# Engineering a nanobody against a RelE/ParE family toxin

The surface covered by this nanobody combined a helical face, an adjoining strand and the amino terminus of its target, a type II toxin-antitoxin system RelE/ParE family toxin from Robertmurraya. All structures and binding outcomes here were computed from models of the complex, not measured.

Target sequence, possibly one domain of the protein: MEKILKQTEKKNKHLYSELIKKRQEIVNDPLIGTKLKGDLKEFRSLDFKFKGHELRICYAYYQEDNHVVFLYAGTRENFYDEVKRYVNR

Starting nanobody: QVQLVESGGGLVQAGGSLRLSCAASRSGFKMIHAGWYRQAPGKQRELVADITKDGITIYADSVKGRFTIARDNAKNTAYLQMNSLKPEDTAVYYCNALFGSGILFALWGQGTQVTVSS

Predicted structure:
């Protein structure tokens, strides 16, 4: 997710602003995202549309420490492959 | 582990000023974004101000022109200067910071009480 924030900040300020707003929504209410299933069941996804594109933010919420870890932001098409690559590193 | 340490809250008269600070406990974790949120009794927590690593700022409409968010990257610290305080600014103020060091994560501070007397 850090890479996509850096890229969108330079190339697409509107998408960058939307990603920041969604991040703020998640940190303010980490339960807003839907729990994933299967081998990704420890993670949540917040799905949203931006200018006709379906986007996802994948994150984990650790309630004991009240912190959020952001794994992925991008299109639905690449979502599972990218999250699994991140998890399996 | 990194923690956020908040300071600067307190009791102040209407029209007065306060400066809140939010410092990261470890220098190895850079703040990418820092923001201040507030929660008054019986209300939902709301964004007050946010500042990016490059100094881009966002403010809630209710505080524009009165509050200023700033950061000192050398000290890994964010500040909220609150001027022209009103009784409706009374709330617990929370710092939330986004950190990046291969992994992107966000943490909350403990909260600091700001009370503005009429």
């Amino acid at each position: 997710m850090e890479k996509i924030l850096k890229q969108t900040e330079k190339k697409n300020k509107h998408l960058y602003s939307e990603l920041i707003k969604k991040r703020q929504e998640i940190v303010n209410d980490p339960l807003i995202g839907t729990k994933l299933k299967g081998d990704l069941k420890e993670f949540r996804s917040l799905d949203f549309k931006f200018k006709g594109h379906e986007l996802r933010i994948c994150y984990a919420y650790y309630q004991e420490d009240n912190h959020v870890v952001f794994l992925y932001a991008g299109t639905r098409e690449n979502f599972y492959d990218e999250v699994k690559r991140y998890v399996n590193r | 582990q990194v923690q956020l340490v908040e300071s600067g809250g307190g009791l102040v008269q209407a029209g007065g000023s306060l400066r809140l600070s939010c410092a990261a406990s470890r220098s190895g974790f850079k703040m990418i974004h820092a923001g201040w949120y507030r929660q008054a009794p019986g209300k939902q927590r709301e964004l007050v101000a946010d500042i990016t690593k490059d100094g881009i700022t966002i403010y809630a409409d209710s505080v524009k022109g009165r509050f200023t968010i700033a950061r000192d990257n050398a000290k890994n610290t964010a500040y909220l200067q609150m001027n022209s305080l009103k009784p409706e600014d009374t709330a617990v103020y929370y710092c939330n910071a986004l950190f990046g060091s291969g992994i992107l994560f966000a943490l909350w501070g403990q909260g600091t009480q700001v009370t503005v007397s009429s």

Numbering runs sequentially along each chain, without an antibody numbering scheme. The nanobody's CDR1 and CDR2 loops faced the helices around target Tyr16 and Arg23, CDR3 lay along the strand containing target Val68 and Phe70, and the framework met target Val27 and Asn28.

Every substitution was made in the nanobody. Each variant was compared with the parent sequence, meaning the best design so far, which stayed the same unless a replacement is stated.

## Variant 1

Glycine 100 to serine, serine 101 to asparagine and leucine 104 to valine left the prediction essentially level. In the parent sequence, Gly100 and Ser101 only grazed target Glu2, while Leu104 packed against target Met1, Glu2 and Phe70. Valine has a shorter reach, but the variant could not be placed confidently, so contacts did not explain the tie.

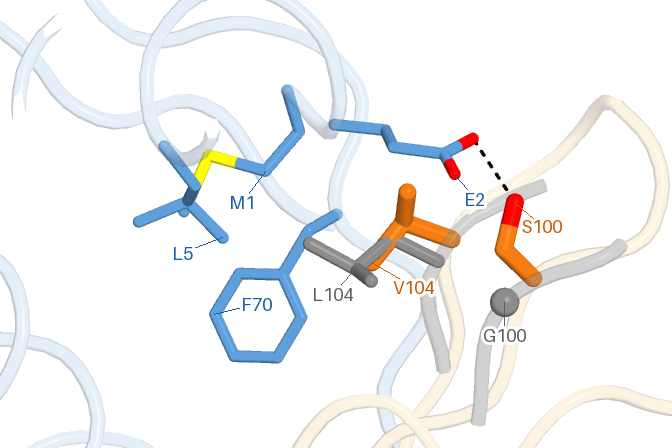
Leucine 104 to valine and glycine 100 to serine near target Met1, Glu2 and Phe70, with old side chains gray, new ones orange and target residues blue. Here and below, any dashes link polar atoms that lie close in one sampled model; a bond that most other predictions lack is treated as absent in the text.

## Variant 2

With aspartate 54 to serine and glycine 100 to tyrosine, the design came out behind in the prediction. Serine removed a negative charge near target Glu9, while tyrosine put a large ring into CDR3. No reliable pose emerged to separate their effects.

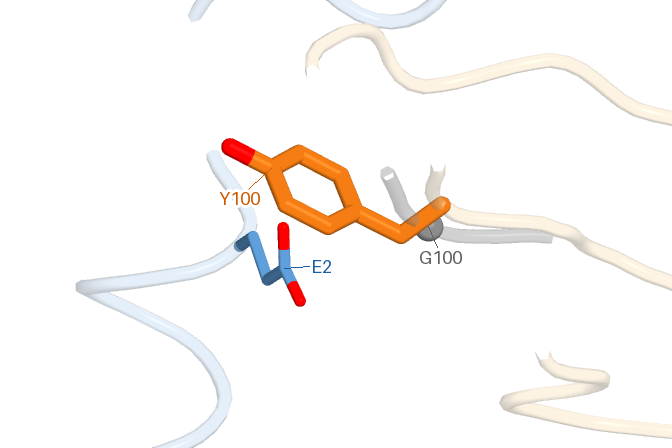
Glycine 100 to tyrosine near target Glu2, with the variant overlaid on the earlier pose.

## Variant 3

The predicted effect of glycine 100 to proline, leucine 104 to glutamine and phenylalanine 105 to tyrosine was negative. Leu104 and Phe105 had offered nonpolar surfaces to target Phe70 and Val69, respectively. Added polarity or proline's rigidity may have been costly, although the new binding geometry was uncertain.

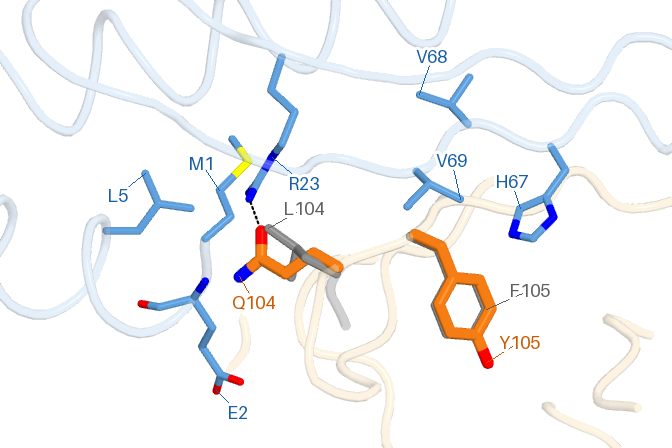
Leucine 104 to glutamine and phenylalanine 105 to tyrosine near target Met1, Glu2, His67 and Val69.

## Variant 4

Histidine 33 to serine, paired with lysine 53 to aspartate, came out behind in the prediction. In CDR1, His33 had hydrogen-bonded to target Tyr16 and packed against target Ile20 and Arg23, whereas Lys53 in CDR2 had no steady partner. Serine could hardly fill the same space, but no trustworthy pose confirmed this explanation.

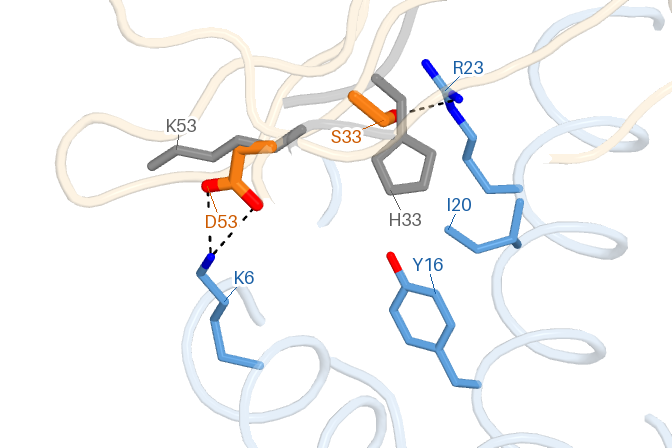
Histidine 33 to serine and lysine 53 to aspartate near target Tyr16, Ile20 and Arg23.

## Variant 5

For leucine 104 to phenylalanine, phenylalanine 105 to isoleucine and leucine 107 to asparagine, the predicted effect was negative. The original residues lined the target strand, with Leu107 resting on target His67. Reshaping this stretch and making its end polar may have spoiled the fit, though the complex was not confidently modeled.

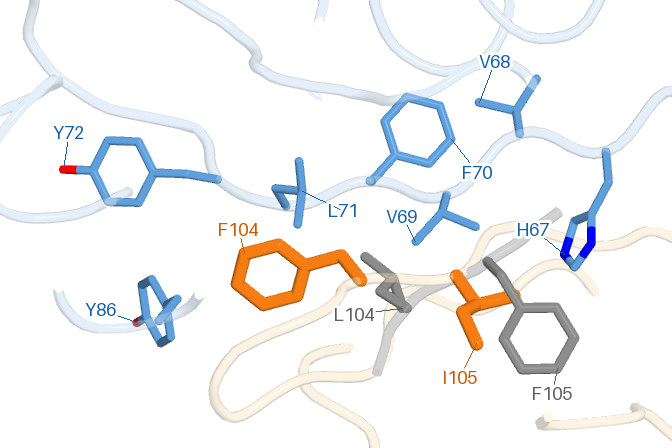
Leucine 104 to phenylalanine and phenylalanine 105 to isoleucine beside target His67 through Tyr72.

## Variant 6

Isoleucine 32 to arginine and aspartate 54 to serine put the design far ahead in the prediction. Ile32 had scarcely reached target Glu2, but the long, positive arginine packed against it and formed a salt bridge. Ser54 replaced a like-charge encounter with target Glu9 by a hydrogen bond. Both substitutions thus appeared suited to these acidic residues, though neither was tested alone.

Binder Gly102 also gained hydrogen bonds to target Glu2, and binder Ile103 settled against target Tyr86, while His33 and Leu104 lost some packing. This variant became the parent sequence.

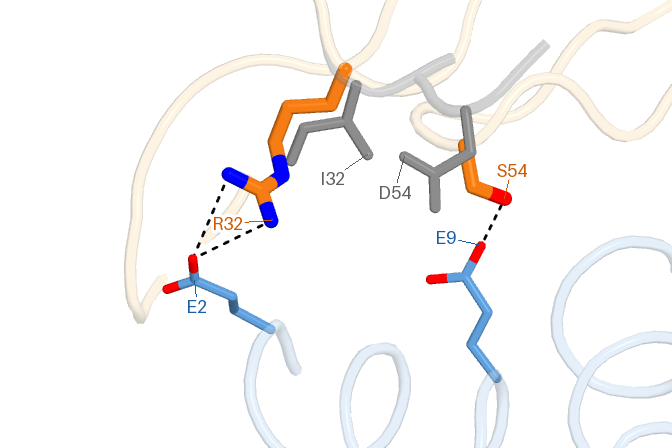
Isoleucine 32 to arginine and aspartate 54 to serine with target Glu2 and Glu9.

## Variant 7

Isoleucine 58 to threonine with isoleucine 103 to phenylalanine had a strongly negative predicted effect. Ile58 had only brushed target Ile20 and Gln24, while Ile103 had packed on target Tyr86. A phenyl ring might have fitted poorly there, but without a dependable pose the cause remained open.

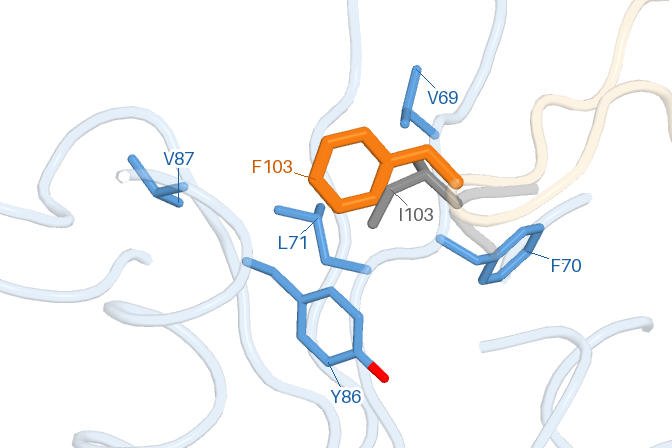
Isoleucine 103 to phenylalanine near target Val69, Leu71 and Tyr86.

## Variant 8

The combination of arginine 32 to serine and glycine 100 to tyrosine came out far behind in the prediction. Short, neutral Ser32 gave up the salt bridge to target Glu2. Tyr100 packed on that glutamate, but binder Gly102 lost its hydrogen bonds to it. New packing elsewhere, including binder Leu104 on target Phe70, apparently could not compensate.

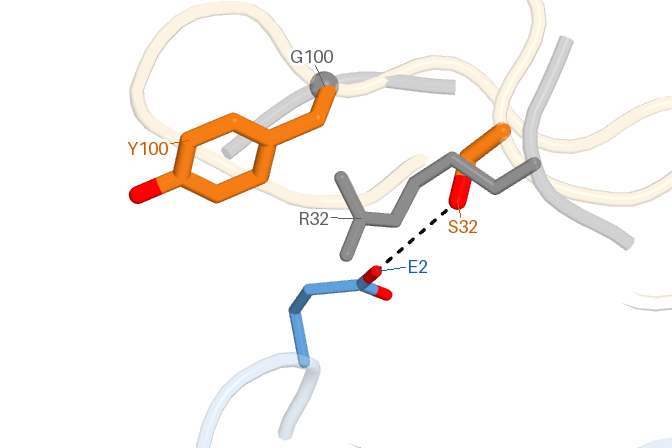
Arginine 32 to serine and glycine 100 to tyrosine beside target Glu2.

## Variant 9

The predicted effect was negative for glycine 100 to tyrosine with serine 101 to aspartate. Asp101 found no lasting contact, whereas Ser101 had grazed target Glu2. Tyr100 again lay against that glutamate, which lost its packing with binder Arg32 and its hydrogen bonds with binder Gly102. The ring seemed to displace more useful partners.

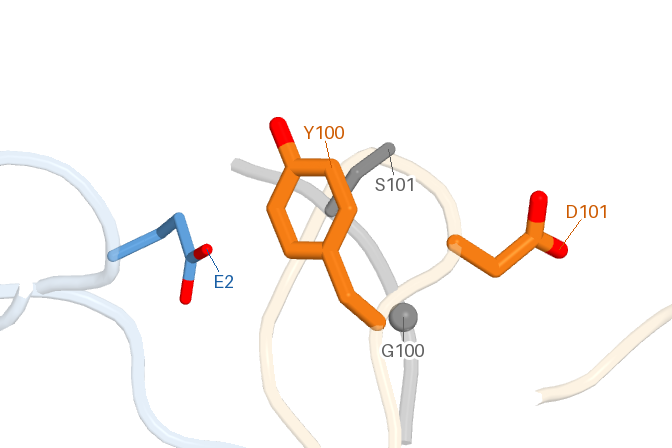
Glycine 100 to tyrosine and serine 101 to aspartate beside target Glu2.

## Variant 10

Glycine 100 to tyrosine plus isoleucine 103 to valine left the design far behind in the prediction. Valine shortened the side chain that had reached target Tyr86, possibly compounding a disturbance from Tyr100. The modeled placement was too uncertain to tell.

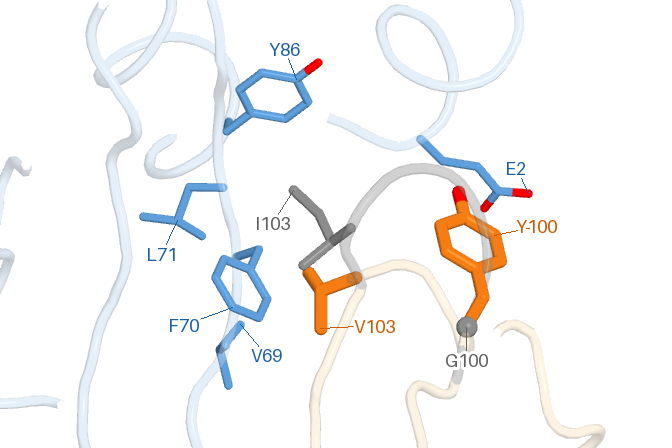
Isoleucine 103 to valine and glycine 100 to tyrosine near target Glu2, Val69 and Tyr86.

## Variant 11

Histidine 33 to serine together with glycine 100 to tyrosine had a negative predicted effect. Position 33 traded its hydrogen bond to target Tyr16 for one to target Arg23. Tyr100 once more packed on target Glu2 as binder Arg32 and Gly102 lost contacts there. This recurring pattern implicated the tyrosine, although it was never introduced alone.

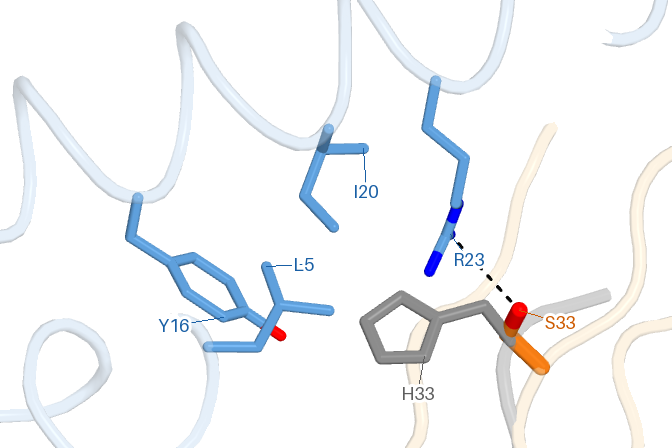
Histidine 33 to serine among target Leu5, Tyr16, Ile20 and Arg23.

## Variant 12

With leucine 104 to valine and alanine 106 to valine, the predicted effect was strongly negative. Leu104 and Ala106 had paired backbone to backbone with target Phe70 and Val68, respectively. Valine usually suits strands, but its branch may have crowded this one. The tie in variant 1 cast suspicion on Val106, although the parent sequence differed and neither variant had a secure pose.

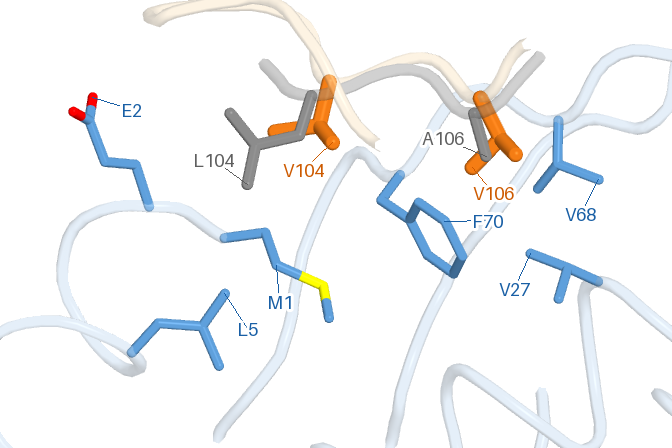
Leucine 104 to valine and alanine 106 to valine, overlaid on the earlier pose near target Met1, Val27, Val68 and Phe70.

## Variant 13

Histidine 33 to serine and lysine 53 to aspartate came out ahead in the prediction. Ser33 hydrogen-bonded to target Arg23 instead of Tyr16, and Asp53 took over the salt bridge to that arginine from binder Asp50. Binder Thr52 gained a hydrogen bond to target Tyr16 and packing on target Ile20, while binder Ser54 switched from hydrogen bonding to packing against target Glu9.

The same pair had fallen behind in variant 4, so its value apparently depended on Arg32, Ser54 or both. One possibility was that Asp53 was better tolerated once neighboring Asp54 was gone. This variant became the parent sequence.

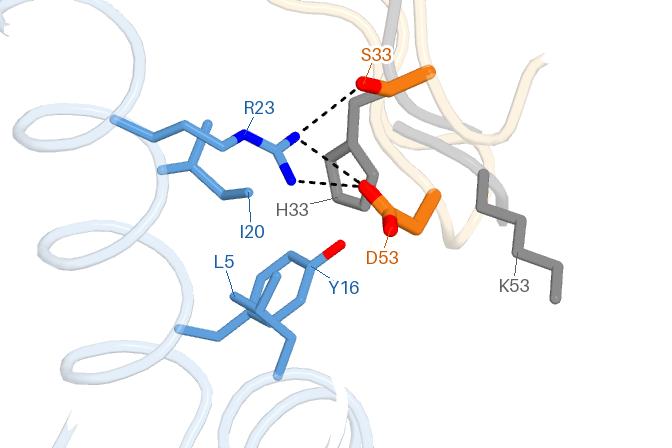
Histidine 33 to serine and lysine 53 to aspartate with target Tyr16, Ile20 and Arg23.

## Variant 14

A strongly negative predicted effect followed isoleucine 103 to serine and phenylalanine 105 to tryptophan. Ser103 lost the packing on target Tyr86 and merely skimmed its surroundings, probably because it was too small. Trp105 kept the contact with target Val69. Farther away, binder Asp53 lost its salt bridge to target Arg23 and lay near the like charge of target Glu2.

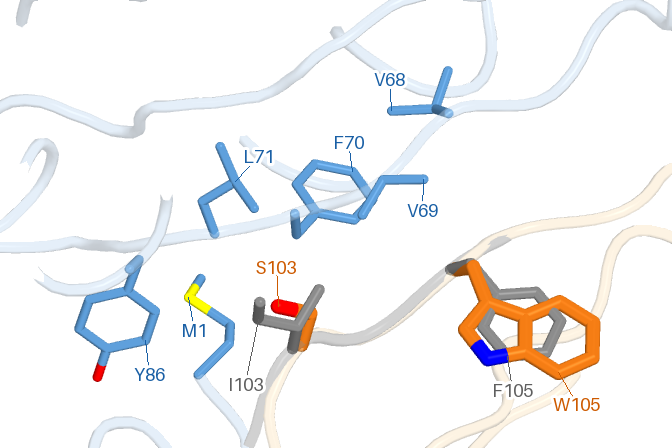
Isoleucine 103 to serine and phenylalanine 105 to tryptophan near target Val69, Leu71 and Tyr86.

## Variant 15

Aspartate 53 to serine and phenylalanine 99 to leucine came out far behind in the prediction. Serine removed the charge that had paired with target Arg23. Phe99 had no steady target contact but might have supported CDR3. With no convincing pose, either loss could have been responsible.

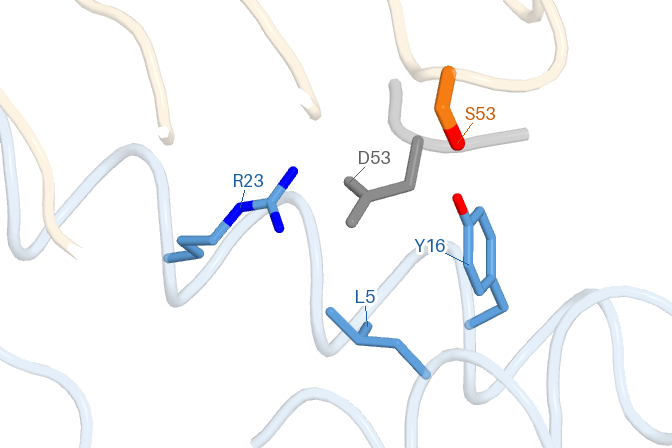
Aspartate 53 to serine, overlaid on the earlier pose near target Tyr16 and Arg23.

## Variant 16

For serine 54 to leucine, asparagine 96 to aspartate and serine 101 to arginine, the predicted effect was strongly negative. Leucine lacked the hydroxyl through which Ser54 had bonded to target Tyr16, and Asp96 put a charge where asparagine had packed on nonpolar target Val27. Arg101 replaced a residue that hardly met the target. The pose was unresolved, leaving these explanations tentative.

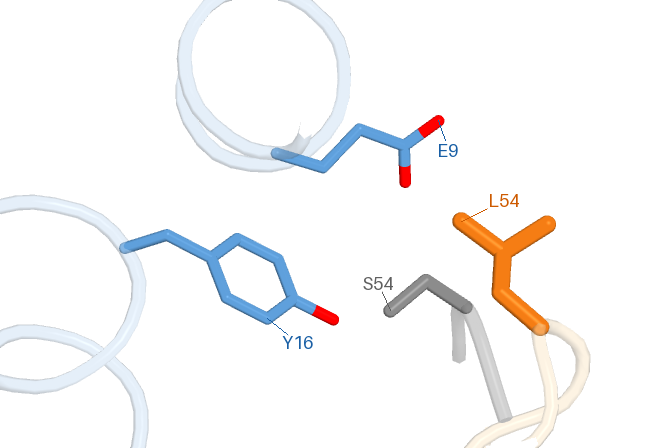
Serine 54 to leucine, overlaid on the earlier pose near target Glu9 and Tyr16.

## Variant 17

Serine 33 to isoleucine, leucine 98 to phenylalanine and serine 101 to glutamate fell far behind in the prediction. Ile33 surrendered the hydrogen bond to target Arg23 without gaining firm packing. Phe98 kept leucine's contacts with target Arg23 and Phe70 and added target Val27, while Glu101 only grazed target Glu2. Binder Thr52 also lost its hydrogen bond to target Tyr16, suggesting that added bulk did not repay the lost polar interactions.

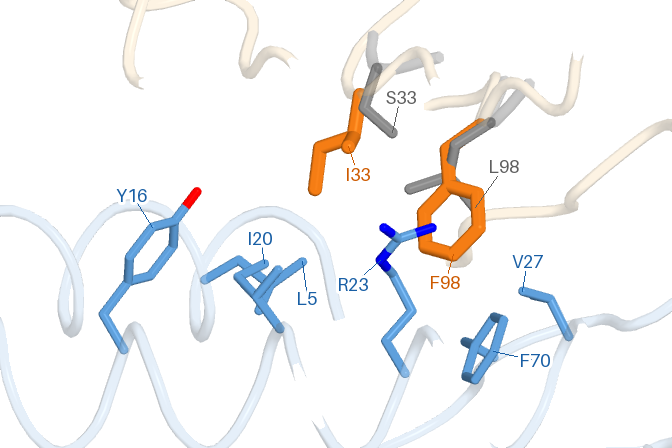
Leucine 98 to phenylalanine and serine 33 to isoleucine near target Tyr16, Arg23, Val27 and Phe70.

## Variant 18

Serine 33 to tyrosine, isoleucine 103 to histidine and phenylalanine 105 to leucine had a positive predicted effect. Tyr33 packed against target Leu5, Ile20 and Arg23 and hydrogen-bonded to target Tyr16. His103 packed on target Val69 and Leu71 and hydrogen-bonded to the backbone of target Tyr86. Each ring thus combined packing with a polar interaction, a plausible advantage, though no substitution was isolated. Leu105 rested on target His67, where phenylalanine had met target Val69.

Binder Asp50 regained the salt bridge to target Arg23, while binder Asp53 lost it and lay near target Glu2. All three substitutions were retained.

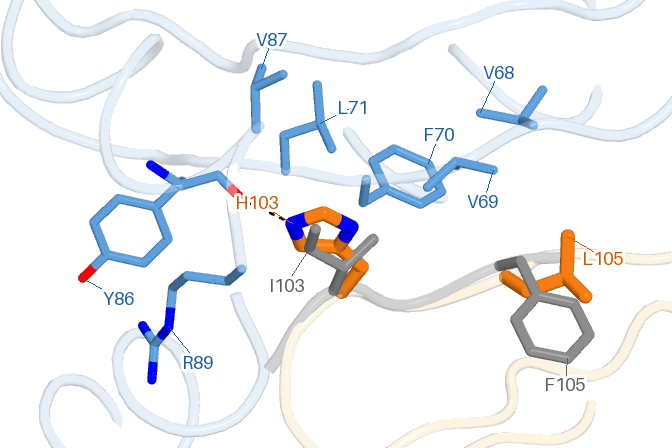
Isoleucine 103 to histidine and phenylalanine 105 to leucine near target Val69, Leu71 and Tyr86.

## The resulting design

Variant 18 was the best overall, far ahead of the starting nanobody in the prediction and with a confidently modeled interface. It carried the substituted residues Arg32, Tyr33, Asp53, Ser54, His103 and Leu105.

Final nanobody: QVQLVESGGGLVQAGGSLRLSCAASRSGFKMRYAGWYRQAPGKQRELVADITDSGITIYADSVKGRFTIARDNAKNTAYLQMNSLKPEDTAVYYCNALFGSGHLLALWGQGTQVTVSS

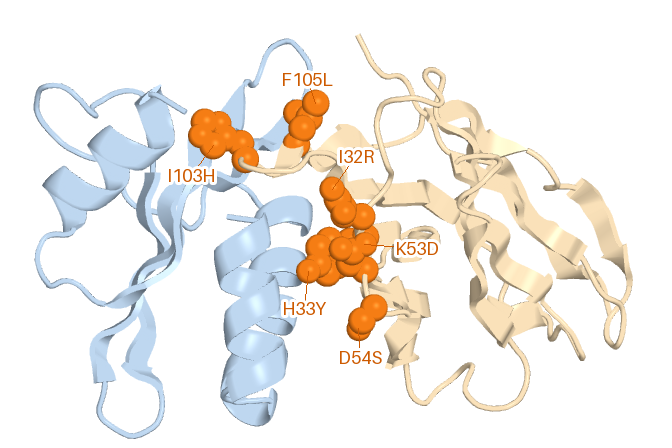
The whole final complex, with the target pale blue, the nanobody pale orange and side chains that differ from the start as orange spheres.

## What the predictions favored

Along the target strand, the predictions favored a CDR3 that paired through the backbones of Leu104 and Ala106, with leucines at 105 and 107 against target His67. Binder position 103 suited a side chain able to both pack and hydrogen-bond, and binder Gly102 held the target's amino terminus through its backbone.

On the helices, they favored a polar aromatic residue at binder position 33, a small hydroxyl at 54 facing target Glu9, and an acidic partner for target Arg23, finally supplied by Asp50. Binder Asn96, Leu98, Trp108 and Arg45 maintained the contacts around target Arg23, Val27 and Asn28. Arg32 and Asp53 each arrived with an improvement, but their salt bridges were not among the final contacts, so their lasting value was uncertain.

The clearest thing to avoid was tyrosine at binder position 100, which fell behind in every combination tried. Smaller side chains at 103 and valine at 106 were also disfavored, although always alongside other substitutions.